# Fitting a minibinder to a bacterial DUF192 protein

A phenylalanine on a target loop is the landmark of this site, with a second phenylalanine beside it and a tryptophan on another loop. The target is a bacterial DUF192 domain-containing protein, and the binder has 69 residues and three helices. All structures and binding effects here come from computation, not measurement.

Target: MVGTSGDYLVAFNRSRQREIAAKVLKAEDYQSRSQGLLGKGAMDPQEGLWIIPCPMIHTFFMKFAIDVLFLNRDLKVVRVMENLRPWRLSPWVFKAHSVLELAAGTVGGLTCVGDQIEIR

Starting binder: QAVFFFFRDKKLYFLFLLKMQKAIQKFMDENGDNITHEEAEKLLEEEFKDKPDFYFLFQQLLAIAKKNQ

Predicted complex (target, then binder):
Amino acid sequence: MVGTSGDYLVAFNRSRQREIAAKVLKAEDYQSRSQGLLGKGAMDPQEGLWIIPCPMIHTFFMKFAIDVLFLNRDLKVVRVMENLRPWRLSPWVFKAHSVLELAAGTVGGLTCVGDQIEIR
Amino acid sequence: QAVFFFFRDKKLYFLFLLKMQKAIQKFMDENGDNITHEEAEKLLEEEFKDKPDFYFLFQQLLAIAKKNQ
Repeated sequence: MVGTSGDYLVAFNRSRQREIAAKVLKAEDYQSRSQGLLGKGAMDPQEGLWIIPCPMIHTFFMKFAIDVLFLNRDLKVVRVMENLRPWRLSPWVFKAHSVLELAAGTVGGLTCVGDQIEIR
Repeated sequence: QAVFFFFRDKKLYFLFLLKMQKAIQKFMDENGDNITHEEAEKLLEEEFKDKPDFYFLFQQLLAIAKKNQ
């Protein structure tokens, strides 16, 4: 993405008409996709990291748990993992094209498989 | 974090991740479902020290984890 590094995206659940997170950063290059959230000490409830392309994630060396939405190319949710703790490896989600990593508790059962997400 | 795929050694990288997960899970099962970063790094160092290909991958991932800004 050719946006400025300081600009945030907003993740919105169109199926539920609810904002998910307003401080979302996009990780598209090899370095940012590999780095992810590593080195970060905590995550603000409004923060998110949209990693694209990405069908599988890990939390090795992370310092906090996260919620994860796996999204297909149309940004429809194909898998939800809540409270994924450090030192874990996700399954390979073959339908997924990207993931949205969120502070643990952000999903809160309010975003489900099949929901249509918008990231703008 | 995205599971990054080495162009030529996807199977080795995936096996490396599985070995890490297995070692960590065994430790946590034996220690109240908990592990510190220091314990994990020590455990993984011992797990891979005699396995050059895996040790290289471990060092690369550790470097990424410490490249924090």

Binder helices 2 and 3 meet that landmark, target F61, while helix 1 runs past target M56, F60 and W87. Each trial makes its swaps in the reference, meaning the best design so far. Swaps carry forward only when their predicted effect is positive.

## I24L, H37L and L44I

What do three aliphatic swaps across helices 1 and 2 achieve?

The predicted effect is negative. Binder L24 adds target F60, but L37 loses the histidine's contact with target K63 and its hydrogen bonds to the backbone of target F61 and M62. I44 makes no steady contact. No single swap can be blamed.

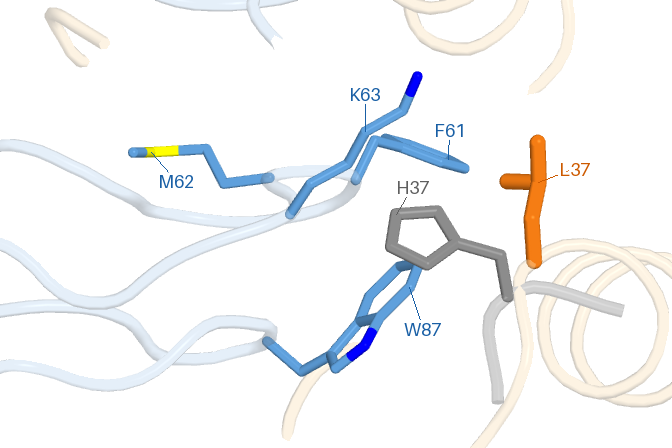
H37L beside target F61, M62, K63 and W87, with the old side chain gray, the new one orange and target residues blue. In every panel, a dashed line is a polar contact in that particular model; some don't hold up in repeat predictions, and the text doesn't count them.

## H37Y, L61W and N68L

How do two larger rings and a leucine near the C-terminus fare?

Their predicted effect is negative. Binder Y37 and L68 both give up hydrogen bonds to the target backbone, and W61 reaches no new partner. The extra bulk may not repay those losses.

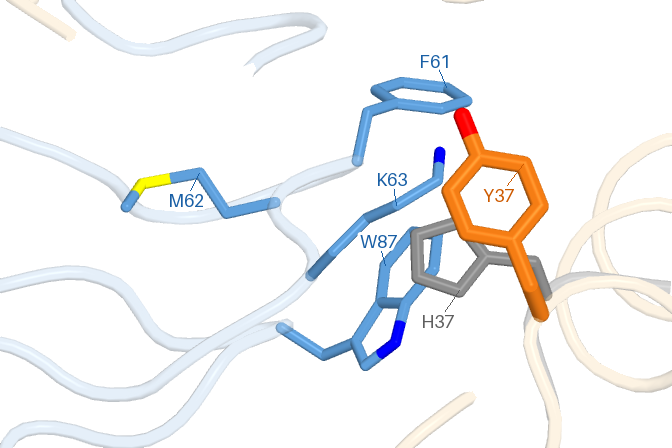
H37Y with target F61, M62, K63 and W87.

## F4L and I24L

What comes of two leucines in helix 1?

The predicted effect is neutral. Binder L4 adds target R33 and L24 adds target F60, so touching more residues need not improve a design.

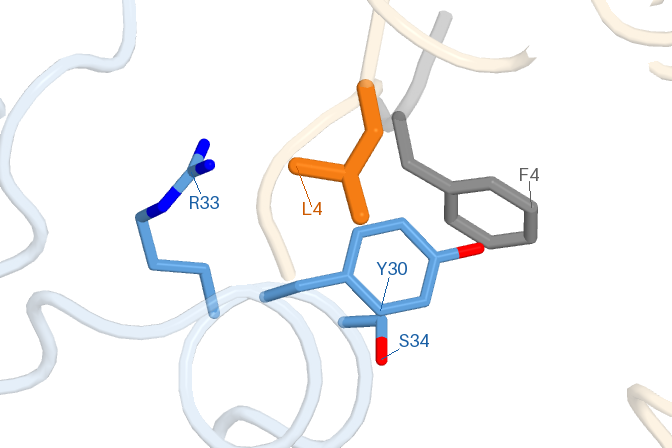
F4L with target Y30, R33 and S34.

## I24F, D33W and N68I

What if position 24 turns aromatic and two polar loop residues turn hydrophobic?

The prediction is negative. Binder F24 gains target F60, but D33's salt bridge to target R85 disappears, as does N68's hydrogen bond to target G39. Neither loop replacement packs firmly, which may explain the cost.

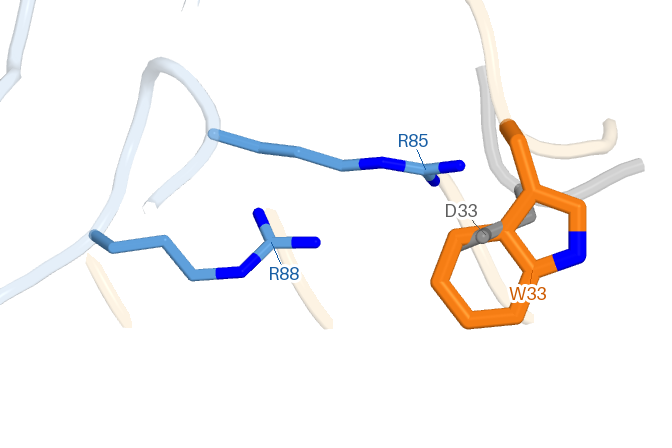
D33W with target R85 and R88.

## F5Y and L61F

Do a hydroxyl in helix 1 and a ring in helix 3 matter?

Little changes in the prediction. Binder Y5 only grazes target Y30, and the new phenylalanine meets target H58 and F61, just as leucine does.

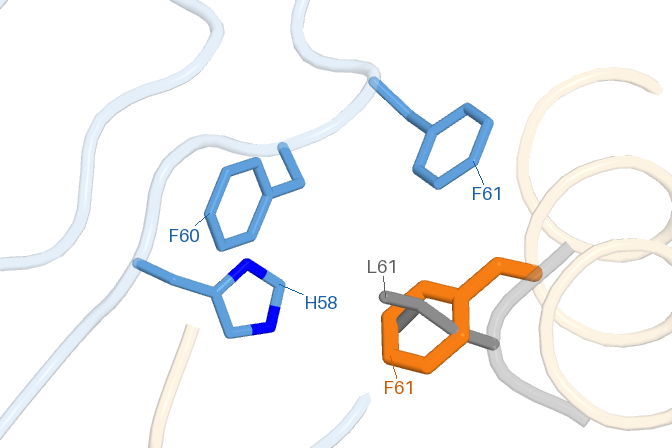
Binder L61F with target H58, F60 and F61.

## Q21F and D33E

How does a helix 1 phenylalanine combine with a longer loop acid?

The predicted effect is neutral. Binder F21 adds target R88, while E33 loses the salt bridge to target R85 despite keeping its charge. Gain and loss may cancel.

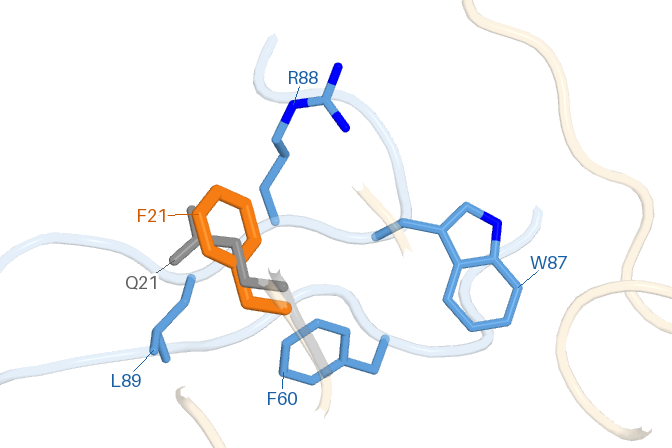
Q21F with target F60, W87, R88 and L89.

## A2I and I24W

What follows from enlarging two side chains in helix 1?

A negative effect is predicted. Binder position 2 loses its backbone hydrogen bond with target R33. W24 still meets target W87, but binder I35 no longer does, suggesting that the large ring displaces a neighbor.

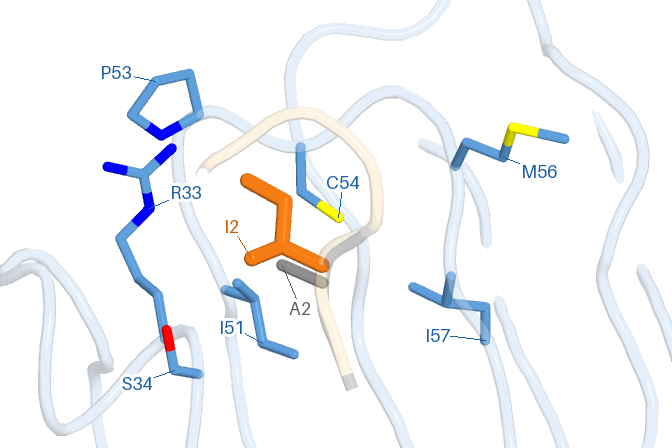
A2I with target residues including R33, C54 and M56.

## F6L and M28W

What if helix 1 loses a ring at one end and gains one at the other?

The predicted effect is positive, and both swaps enter the reference. Binder M28 only brushes target R88, whereas W28 lies against target W87 and R88; a broad indole suits both aromatic and arginine neighbors. Binder L6 gains contact with target S34 and a backbone hydrogen bond to target Y30. Either swap could be responsible.

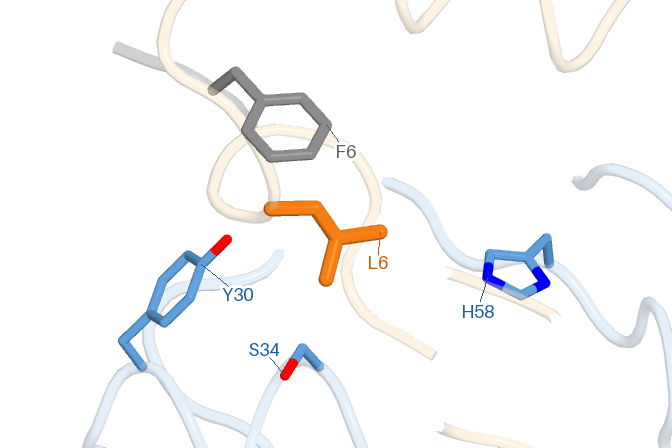
F6L with target Y30, S34 and H58, the old binder laid onto the new pose.

## Q1E and F14G

How does the binder respond to an N-terminal acid and a glycine in helix 1?

The predicted effect is negative. Binder E1 sits near target E101, where like charges probably repel. G14 gives up the ring's contact with target M56, and glycine may also loosen the helix.

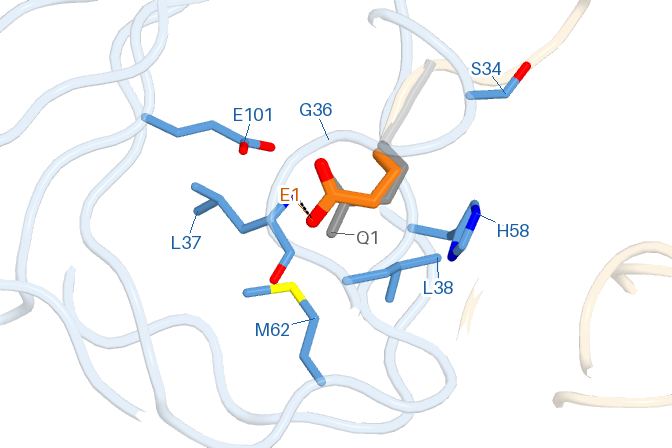
Q1E with target residues including L37, H58 and E101.

## A2Y, L17F and Q21Y

What do three more aromatics do for helix 1?

Together they have a negative predicted effect. Both tyrosines gain packing, but binder F17 loses leucine's hold on target F60 and L89. Binder F14 and M20 also part from target M56 and F60, respectively, so the helix may sit less snugly.

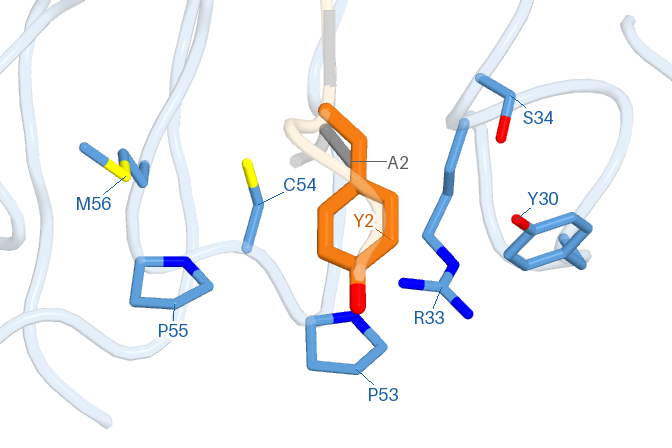
A2Y with target residues including Y30, R33, C54 and P55.

## F7I, H37I and A40N

What results from two isoleucines and an asparagine?

The predicted effect is strongly negative. In helix 2, binder I37 loses target F61 and the hydrogen bond to target M62. N40 puts a larger, polar group against target W87, which loses contact with binder I35. Poor fit around these rings is a plausible cause, since binder position 7 has little contact to lose.

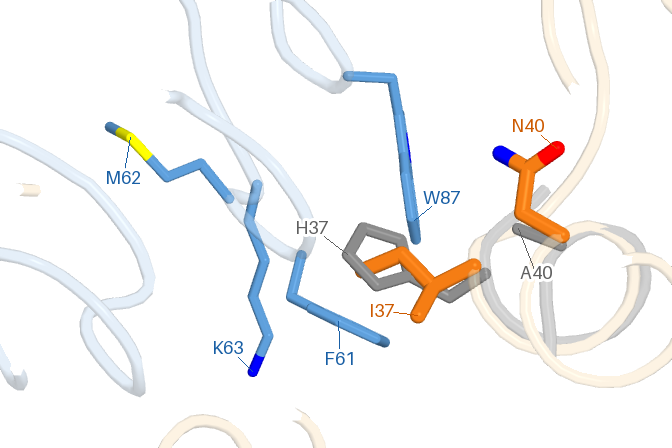
H37I and A40N with target F61, M62, K63 and W87.

## V3I, F4A and L6E

Does remodeling the start of helix 1 make a difference?

The prediction stays about level. Binder I3 keeps the backbone hydrogen bond with target M56. A4 trades target M56 and W92 for Y30, while E6 forms a salt bridge with target R33. This end seems to allow several arrangements.

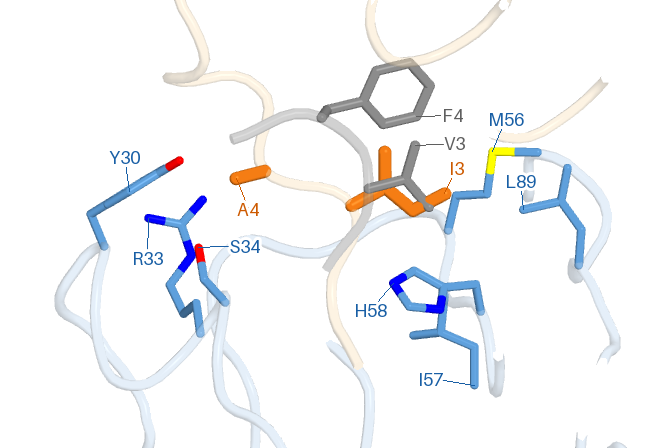
V3I and F4A with target residues including Y30, M56 and I57.

## I64L and N68D

What happens with a shifted branch in helix 3 and an acid just beyond it?

The predicted effect is positive, and this design becomes the reference. Binder L64 keeps its backbone hydrogen bond to target Q35 and adds packing against target S34 and L38. Position 68 hardly engages the target before or after, making leucine's shape the likelier, though unproven, cause.

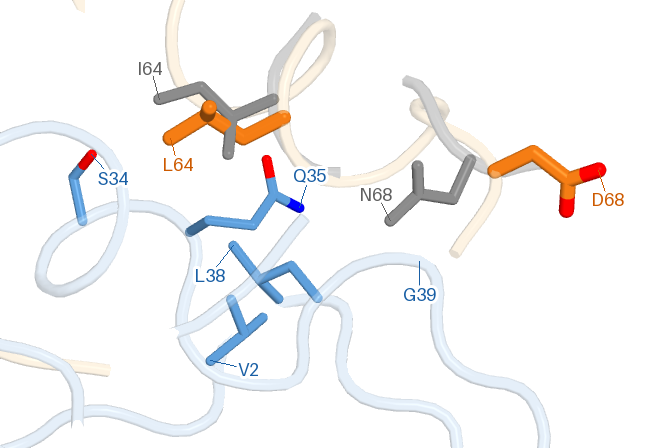
I64L and N68D with target residues including S34, Q35, L38 and G39.

## F5P and T36S

What do a proline early in helix 1 and a loop serine bring?

Their predicted effect is neutral. Binder position 5 loses target W92, and position 36 has no steady contact either way. Proline is often tolerated near a helix's start, which may apply here.

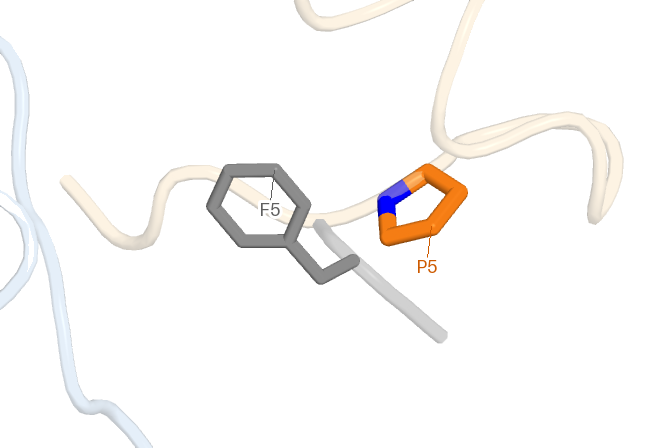
F5P, with the old binder laid onto the new pose and no target residue near enough to draw.

## H37F, A40G and D68N

How do phenylalanine and glycine in helix 2 fare, with asparagine restored at 68?

The prediction is positive, so all three pass into the reference. Binder F37 keeps target F61 and K63 but loses target W87 and the hydrogen bond to target M62. G40 only skims the target's rings, and N68 remains peripheral. These contacts do not explain the gain, though they suggest that histidine's hydrogen bond is dispensable in this combination.

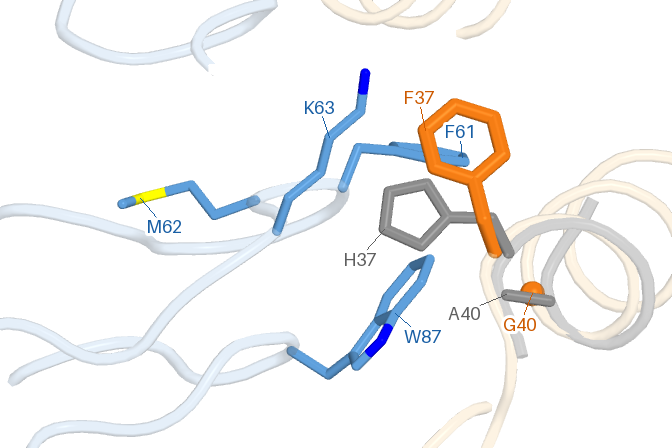
H37F and A40G with target F61, M62, K63 and W87.

## Y13P, Q21A and L64V

What about a proline midway along helix 1, plus smaller residues at 21 and 64?

The predicted effect is strongly negative. No reliable bound arrangement emerges, so new contacts cannot be read. Proline may break the helix, and valine may fall short of leucine's reach to target S34 and L38.

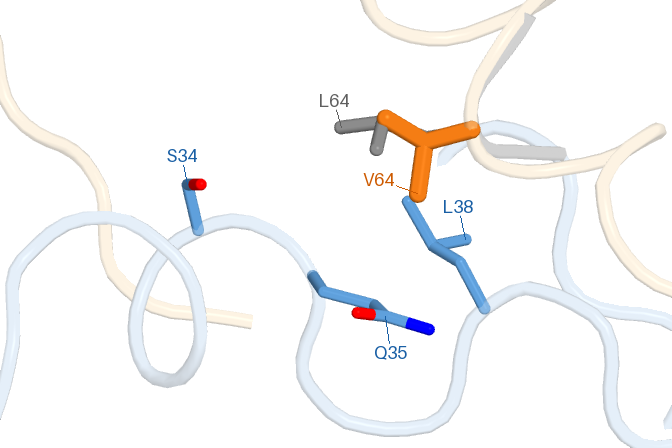
L64V with target S34, Q35 and L38.

## W28F and A65M

What if the ring at 28 shrinks while position 65 grows?

A large negative effect is predicted. Binder F28 keeps target R88 but loses target W87. M65 still meets target F61, yet neighboring binder L64 loses its packing against target Q35. Lost reach, crowding along helix 3 or both could be responsible.

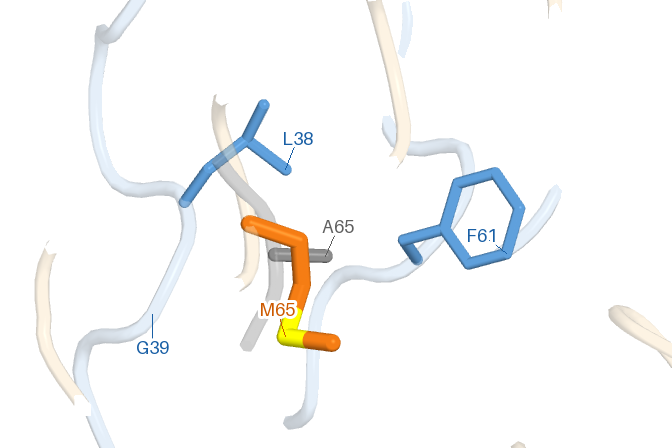
A65M with target L38, G39 and F61.

## Q21S and I35L

Do a helix 1 serine and a loop leucine shift the balance?

The predicted effect is neutral. Binder position 21 stays marginal, while L35 keeps packing against target W87 and adds a backbone hydrogen bond to it, without evident benefit.

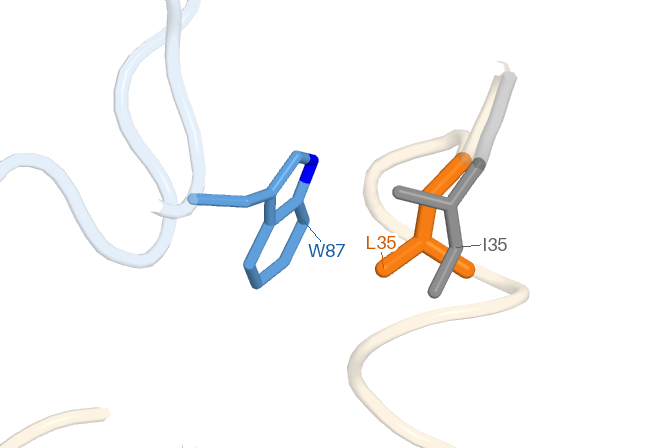
I35L with target W87.

## What this target wants

The best design comes from the H37F, A40G and D68N trial. It differs from the start by F6L, M28W, H37F, A40G and I64L, whose combined predicted effect is strongly positive.

Final binder: QAVFFLFRDKKLYFLFLLKMQKAIQKFWDENGDNITFEEGEKLLEEEFKDKPDFYFLFQQLLALAKKNQ

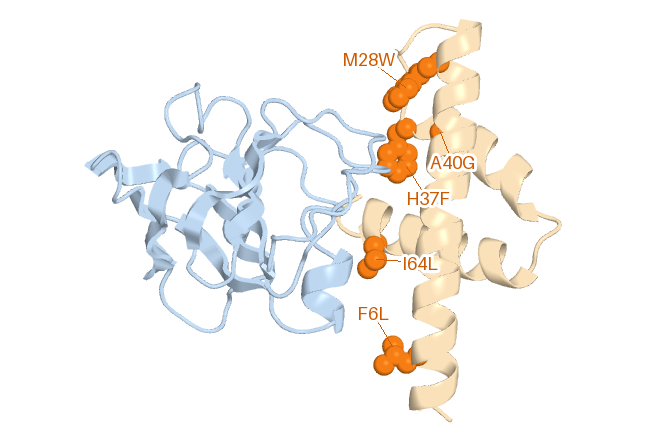
The final complex, with the target pale blue, the binder pale orange and side chains that differ from the start as orange spheres.

The predictions favor a closely fitted hydrophobic surface. Binder F37, L44, F58, L61, L62 and a small A65 surround target F61. Binder I24, I35 and W28 cover target W87, with W28 broad enough to reach target R88 too. Along helix 1, nonpolar F14 meets target M56, while L17 and M20 meet target F60. At the edges, binder L64 fits against target S34, Q35 and L38, and binder D33 pairs with target R85.

Because swaps come in groups, the cautions are inferences. The predictions favor keeping binder position 40 tiny and avoiding a mid-helix proline, an acid near target E101, aliphatic residues or tyrosine at binder 37, and extra bulk at binder 2, 17 or 65.